Designing an antibody Fv against a DUF971 domain-containing protein

The target was a DUF971 domain-containing protein from Alphaproteobacteria, or possibly one domain of it. All structures and binding outcomes described here were computed predictions, not laboratory measurements.

Target sequence: MSSTYQSFRIEWQGIRIEIRWAPNWTNSSKYPVAHLELISDGRVKLPVTETGYRSHFTSREAVEEHGGPVAFAIAWLDHEAQSETWQCHVDQGKQLSLF

Starting antibody: VH: QVQLQQSDAELVKPGASVKISCKASGYTFDDRNMHWVKQKPEQGLEWIGYIDADSGKTKYNEKFKGKATLTADKSSSTAYMQLNSLTSEDSAVYFCKMDAVLYWGQGTTLTVSS VL: DIVMTQSQKFMSTSLGNRVSVTCKASQNVFNFLAWFQQKPGQSPKTLIYSASNRTSGVPDRFTGSGSGTDFTLTINNVQSEDLAEYFCQQYRSDSLTFGGGTKLEIK

The two are predicted to dock like this:
């Protein structure tokens, strides 16, 4: 499948993340499907993925309503970071770094 | 067109191992996770885990740790699931699926016969 | 774990009627919900992603609605080929979980 991706790089909680965005992944005017990808540098864990890669098939409209793919990804990461699972992960990393 | 072609049905003895394949076409294999799902009659669908085809990293349902091993071969665009120490409880249809939601393989029936 | 519950295991209806299949998540999954159709002897087919978006080739008589924890798949003008089992699935987590399924019978 051939798609045009835009690529953005951000830093979130000290983690470098590539955001890839294809607003029409299917390349179809009749049945468009958008694709958003979050890829952490070094494939480190994120709140949305254990393995450092997260794929999200969605509508272009839903992402644009949040201000675009970067704004959407940051909001998504911020929200998921509120989980006890993520907070525990962050706290364990701090304990290990003291040694 | 995205296609996930799984290997043929298997009939195996208890205690054996089996390796089920899932050959992908119609998308860039390296750019997606491959998920695996178990379906037994009347028990519904159980998620086994996924492999990131690019990094080789995996995540497993705790229930299947030690039972299933997921691998991928980028050069052939093929994902594999090995099931070890087979028992009758492993008799099921197994599906690969591209990413979380969009495409399913045709399924591979595994029968463990004592 | 996010538990997905489909409270009705079986539903029966007549051709042309409207049916609604419900799905409840134990936690907020936003719109990260998919619906699958599985006909006897076949693999599942994705009908709906993002709670309400139909995939290519899915008739518009299939509609998905809801967000958060309560979701509905509605089938209008039920056809004989709609004889199948219908499953919901959340993908808010990268660990997927599925509803128990709802078998639709057409009398």
């Amino acid at each position: 499948m051939s798609s045009t991706y835009q690529s953005f790089r951000i830093e979130w909680q000290g983690i470098r993340i590539e955001i890839r965005w294809a607003p029409n992944w299917t390349n179809s005017s009749k049945y468009p499907v958008a694709h958003l990808e979050l890829i952490s540098d070094g494939r480190v864990k994120l709140p949305v993925t254990e393995t450092g890669y997260r794929s999200h098939f969605t509508s272009r409209e839903a992402v644009e309503e949040h201000g675009g793919p970067v704004a959407f990804a940051i909001a998504w990461l911020d929200h998921e970071a509120q989980s006890e699972t993520w907070q525990c992960h962050v706290d364990q990393g701090k304990q290990l770094s003291l040694f | 067109q995205v296609q996930l072609q799984q290997s043929d049905a298997e009939l195996v003895k208890p205690g054996a191992s089996v390796k089920i394949s899932c050959k992908a076409s119609g998308y860039t294999f390296d750019d997606r996770n491959m998920h695996w799902v178990k379906q037994k009659p009347e028990q519904g669908l159980e998620w086994i885990g996924y492999i990131d085809a690019d990094s080789g990293k995996t995540k497993y349902n705790e229930k299947f740790k030690g039972k299933a091993t997921l691998t991928a071969d980028k050069s052939s665009s093929t994902a594999y699931m090995q099931l070890n120490s087979l028992t009758s409880e492993d008799s099921a249809v197994y599906f690969c699926k591209m990413d979380a939601v969009l495409y399913w393989g045709q399924g591979t029936t595994l029968t463990v016969s004592s | 774990d996010i538990v997905m519950t489909q409270s009705q295991k079986f539903m029966s209806t007549s051709l042309g009627n409207r049916v609604s299949v419900t799905c409840k998540a134990s936690q907020n999954v936003f719109n990260f919900l998919a619906w699958f159709q599985q006909k006897p002897g076949q693999s599942p087919k994705t009908l709906i992603y993002s709670a309400s978006n139909r995939t290519s080739g899915v008739p518009d008589r299939f509609t998905g609605s809801g967000s958060g924890t309560d979701f509905t798949l509605t089938i209008n003008n039920v056809q004989s080929e709609d004889l199948a089992e219908y499953f919901c699935q959340q993908y808010r987590s990268d660990s997927l979980t599925f509803g128990g399924g709802t078998k639709l019978e057409i009398k």

Residues are numbered sequentially along each chain, not by an antibody scheme. The site centered on the target strand from Tyr53 to Ser59. Around it lay further strand residues (His35, Glu37), loop residues (including Trp25, Val33, Arg43 and Thr49 to Thr51) and a helical face (Trp76, His79, Glu80). Each trial altered the parent sequence, meaning the best design so far, and was judged against it.

Trial 1. In silico, the light Y49W variant's affinity declined sharply relative to the parent sequence. Light Tyr49, a framework residue, had rested against target Val33, Phe57 and Thr58. With tryptophan there, the antibody could not be placed reliably on the target, perhaps because the larger indole ring lacked room.

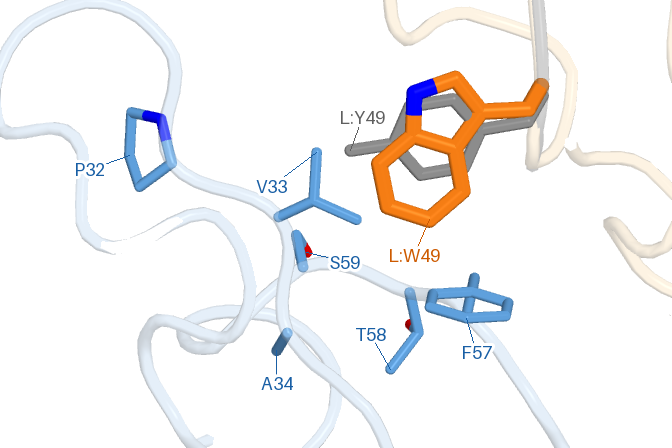
Light Y49W laid onto the parent's pose, with the old side chain gray, the new one orange, and target residues, including Val33, Phe57 and Thr58, blue. These views use one predicted model apiece and draw its polar contacts as dashes; the description keeps to bonds found in a majority of the models.

Trial 2. The light S50T variant's predicted affinity for the target was maintained. Light Ser50, in CDR-L2, only grazed target Phe57 and Thr58, and threonine did the same while also brushing Ser59. Keeping the hydroxyl and adding a methyl group apparently mattered little at so loose a contact. Serine was retained.

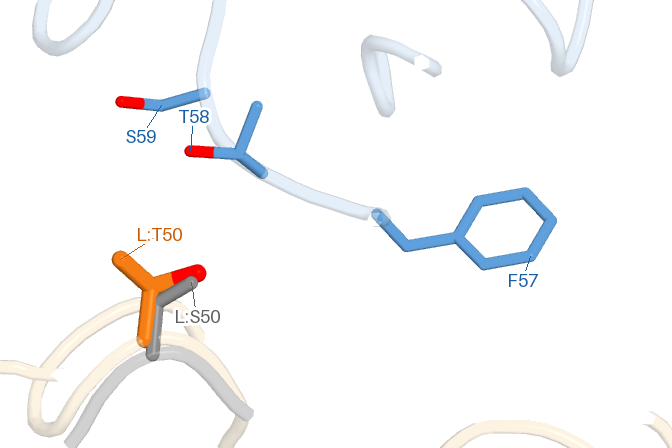
Light S50T beside target Phe57, Thr58 and Ser59.

Trial 3. When heavy V101G was introduced into the parent sequence, modelled binding held steady. Heavy Val101, in CDR-H3, had made marginal contact with target Phe57. Glycine made no consistent contact, while heavy Asp99 gained packing against target Ser55. The valine side chain seemed to contribute little, but the change was not carried forward.

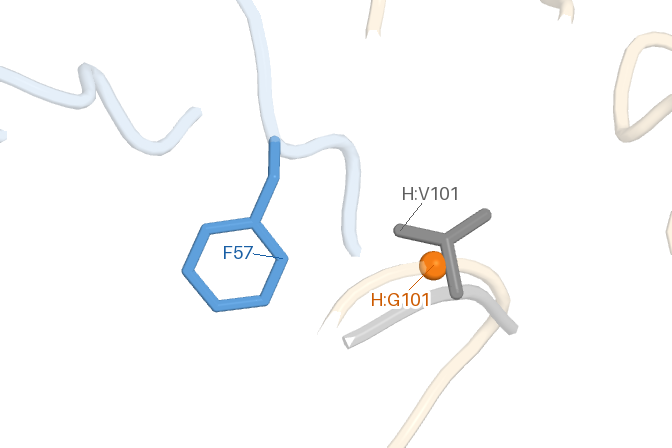
Heavy V101G beside target Phe57.

Trial 4. In silico, the affinity of the variant combining heavy G26I and heavy Y50F fell far below that of the parent sequence. Heavy Gly26 had scarcely reached target Met1, whereas heavy Tyr50 had both packed against and hydrogen-bonded to target Thr51. No dependable model of the new complex emerged. Removing the tyrosine hydroxyl may have cost a useful bond, or replacing a flexible glycine may have strained CDR-H1; the trial could not separate these effects.

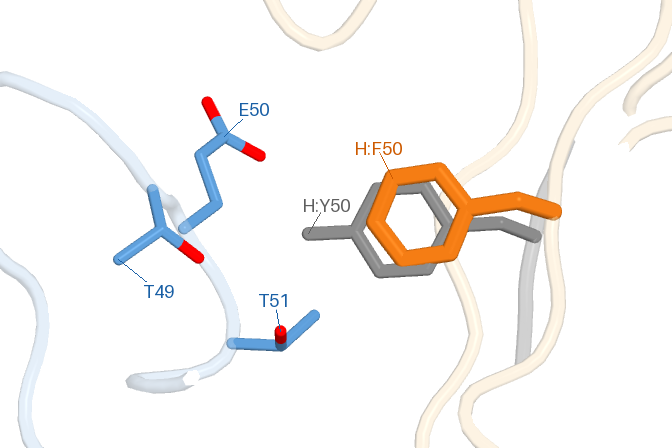
Heavy Y50F beside target Thr49, Glu50 and Thr51.

Trial 5. The heavy D99N variant's computed affinity decreased greatly. Heavy Asp99, in CDR-H3, had hydrogen-bonded to target Ser55 and lain against Phe57, and the variant's position on the target was uncertain. Asparagine is almost the same size as aspartate, but is neutral and replaces an acceptor oxygen with a donor group. The result therefore suggested that charge or hydrogen-bonding pattern mattered here.

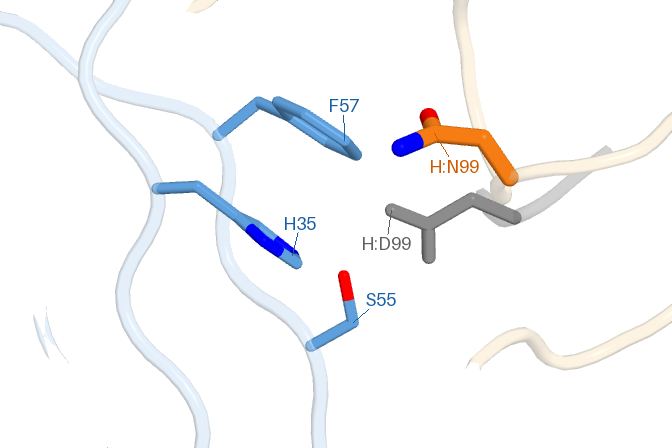
Heavy D99N laid onto the parent's pose, with target His35, Ser55 and Phe57.

Trial 6. When light Y49P was introduced, predicted binding stayed about the same. Proline kept the tyrosine's packing with target Phe57 but not with Val33 or Thr58. Elsewhere, light Asn31 gained hydrogen bonds to target His56 and Thr58, heavy Arg32 shifted its packing from target His35 to Tyr53, and heavy Asp31 and Asn33 lost their contacts with that tyrosine. Gains and losses may have balanced, and the change was not kept.

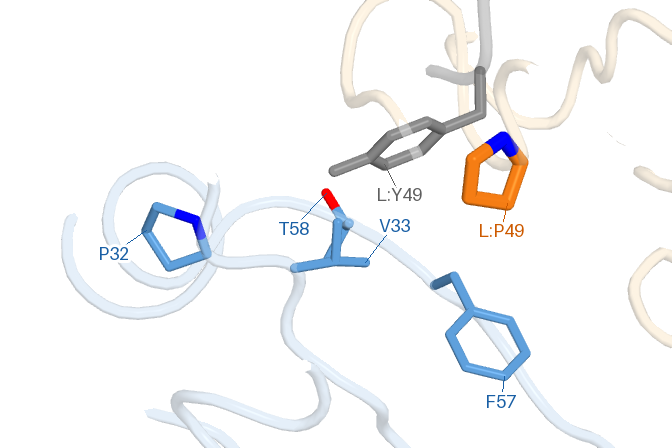
Light Y49P beside target Pro32, Val33, Phe57 and Thr58.

Trial 7. In silico, the light F32R variant's affinity dropped steeply relative to the parent sequence. Light Phe32, in CDR-L1, had nestled against target His56 and Trp76, and the arginine variant gave no trustworthy bound structure. A flexible, charged side chain was probably a poor substitute in this aromatic cluster, particularly with target Arg54 nearby.

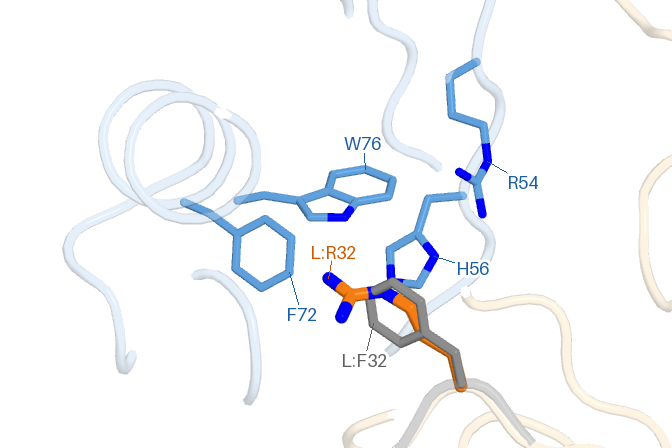
Light F32R laid onto the parent's pose, with target Arg54, His56, Phe72 and Trp76.

Trial 8. The light S50K variant's predicted affinity decreased by a large margin. Serine had only skimmed target Phe57 and Thr58, yet lysine left the binding arrangement unresolved. Since threonine had been tolerated, the likely difficulty was the length of lysine, or its positive charge in the neighborhood of target Arg60. A position with little contact was thus not necessarily free to vary.

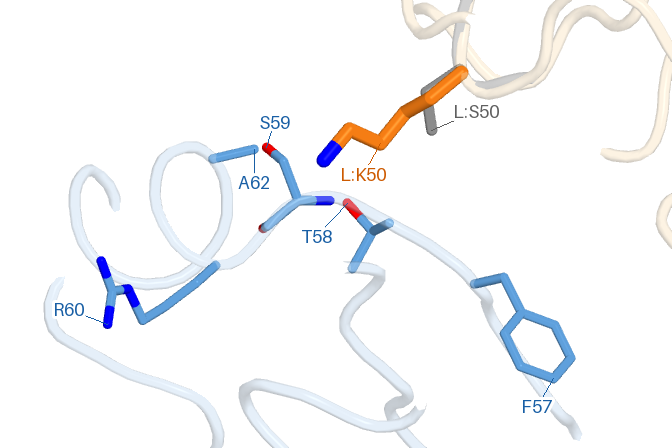
Light S50K laid onto the parent's pose, with target Phe57, Thr58, Ser59 and Arg60.

Trial 9. When light Y91D was introduced, modelled binding improved, and the variant became the parent sequence. Both the old and new residues at this CDR-L3 position hydrogen-bonded through their backbone to target Arg54, so the contacts did not explain the gain. One possibility was a longer-range attraction between the new carboxylate and that arginine.

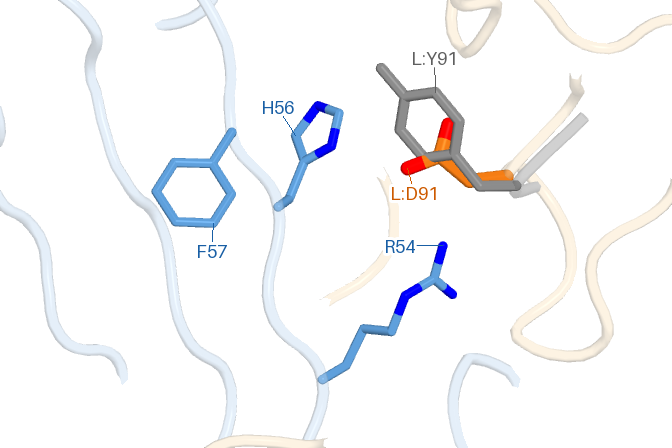
Light Y91D beside target Arg54, His56 and Phe57.

Trial 10. In silico, the affinity of the variant carrying heavy S55R and heavy K59R declined relative to the parent sequence. In CDR-H2, heavy Arg55 packed against target Arg43 as serine had, but brought like charges close together, and heavy Lys57 lost its packing with the same residue. Heavy Arg59 preserved the lysine's contact with target Glu50. Repulsion at target Arg43 was a plausible cause, although neither change was tested alone.

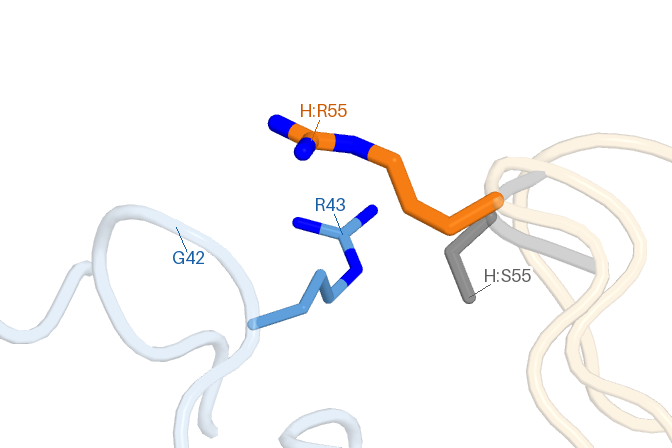
Heavy S55R beside target Gly42 and Arg43.

Trial 11. The light D94E variant's computed affinity increased, and the change joined light Y91D in the parent sequence. Light Asp94, in CDR-L3, had packed against target Thr49 and hydrogen-bonded to the Glu50 backbone. Glutamate kept these contacts, added a hydrogen bond to Thr49 and lay against Arg54, probably because its extra methylene extended its reach. Meanwhile, light Phe32 gained contact with target Phe72, and heavy Ser55 lost its packing with target Arg43.

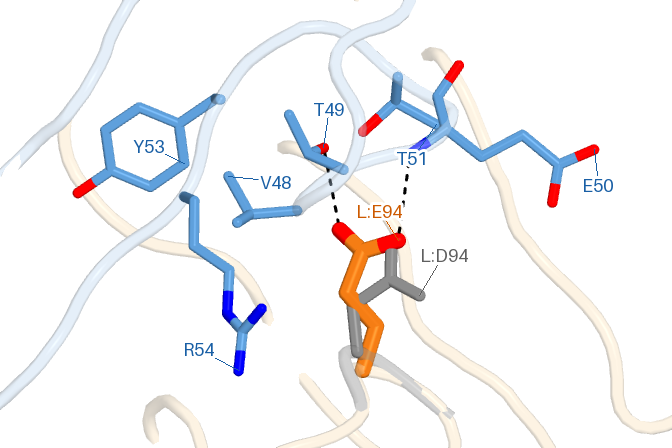
Light D94E beside target Thr49, Glu50 and Arg54.

Trial 12. When light E94L was introduced, predicted binding declined severely. The variant could not be positioned with confidence, and leucine's side chain had no means of replacing the glutamate's hydrogen bonds to target Thr49 and the Glu50 backbone. Taken with the aspartate result, this suggested that the site favored a polar acceptor of suitable length over hydrophobic bulk.

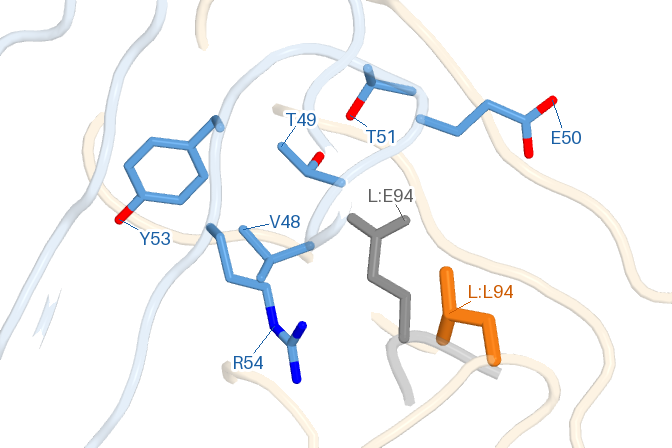
Light E94L laid onto the parent's pose, with target Thr49, Glu50 and Arg54.

Trial 13. In silico, the heavy L102W variant's affinity was on par with that of the parent sequence. Heavy Leu102, in CDR-H3, had packed against target Phe57, and tryptophan reached Trp25 and Val33 as well. However, heavy Met98 lost its packing with target Trp25 and Phe57, as did heavy Tyr103 with Trp25. The large ring appeared to take over its neighbors' contacts with no net benefit, and leucine was retained.

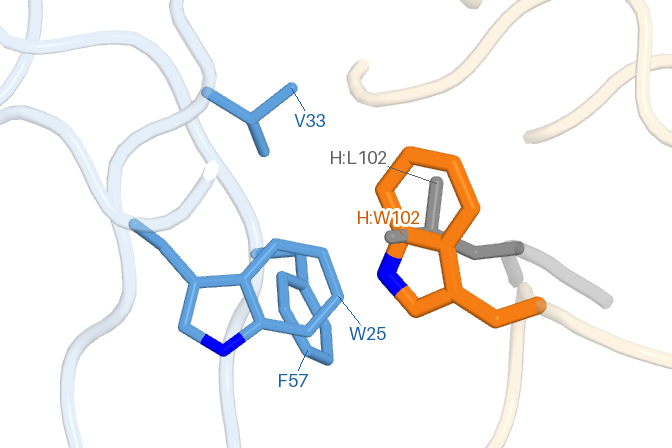
Heavy L102W beside target Trp25, Val33 and Phe57.

Trial 14. The light Y49N variant's modelled affinity was maintained. In this parent sequence, light Tyr49 hydrogen-bonded to the target Pro32 backbone and packed against Val33 and Thr58. Asparagine made only glancing contacts, but its neighbors seemed to compensate: light Ser50 settled against target Thr58, while light Asn53 bonded to the Pro32 backbone and met Ser59. The change was not kept. Like proline, it suggested that this position tolerated a smaller residue more readily than a larger one.

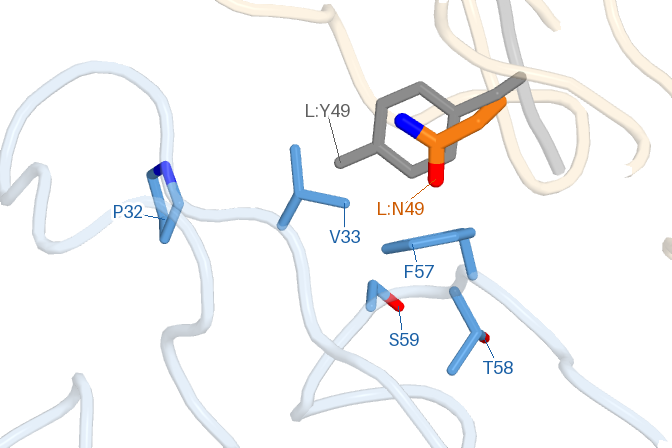
Light Y49N beside target Pro32, Val33, Phe57, Thr58 and Ser59.

Trial 15. When heavy R32Y and heavy L102F were introduced together, predicted binding improved, and both were kept. Heavy Arg32, in CDR-H1, had formed a hydrogen bond with target Tyr5 and a salt bridge with Glu37. Tyrosine gave these up, stayed against His35, and both packed with and hydrogen-bonded to Trp25. Heavy Phe102 kept the leucine's contact with target Phe57 and added Val33. Elsewhere, heavy Ser55 regained target Arg43, heavy Met98 and Val101 lost packing with target Phe57, and heavy Tyr103 lost it with target Trp25. The new rings may have suited this largely aromatic surface, but neither change could be credited alone.

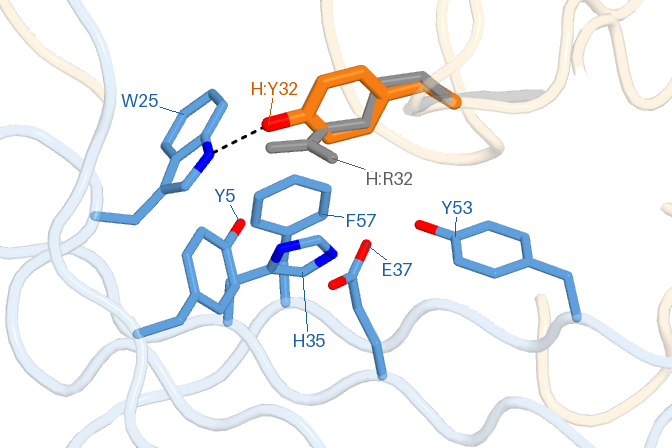
Heavy R32Y beside target Tyr5, Trp25, His35 and Glu37.

The best design carried heavy R32Y and L102F with light Y91D and D94E. It was predicted to bind far better than the starting antibody, and its interface was modelled with confidence.

Final antibody: VH: QVQLQQSDAELVKPGASVKISCKASGYTFDDYNMHWVKQKPEQGLEWIGYIDADSGKTKYNEKFKGKATLTADKSSSTAYMQLNSLTSEDSAVYFCKMDAVFYWGQGTTLTVSS VL: DIVMTQSQKFMSTSLGNRVSVTCKASQNVFNFLAWFQQKPGQSPKTLIYSASNRTSGVPDRFTGSGSGTDFTLTINNVQSEDLAEYFCQQDRSESLTFGGGTKLEIK

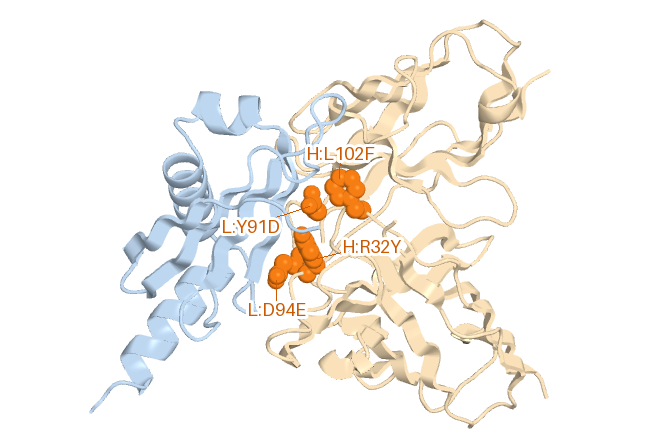
The whole final complex, with the target pale blue, the antibody pale orange, and side chains that differ from the start as orange spheres.

The predictions favored aromatic side chains against the target's aromatic surfaces: light Phe32 at target His56 and Trp76, and heavy Tyr32 with Phe102, tested as a pair, across target Trp25, Val33, His35 and Phe57. At the polar parts of the site they favored acidic residues: heavy Asp99 at target Ser55, light Asp91 near target Arg54, and light Glu94 reaching target Thr49 and the Glu50 backbone. The final model also retained salt bridges from heavy Asp52 and Asp54 to target Arg43 and from light Arg92 to target Glu80, along with the hydrogen bond from heavy Tyr50 to target Thr51, though none was tested in isolation.

Proline or asparagine at light 49, threonine at light 50, glycine at heavy 101 and tryptophan at heavy 102 were tolerated without predicted gain. The predictions argued against tryptophan at light 49, arginine at light 32, lysine at light 50, leucine at light 94 and asparagine at heavy 99. They also disfavored heavy G26I with Y50F, and heavy S55R with K59R, a pair that set a positive charge against target Arg43.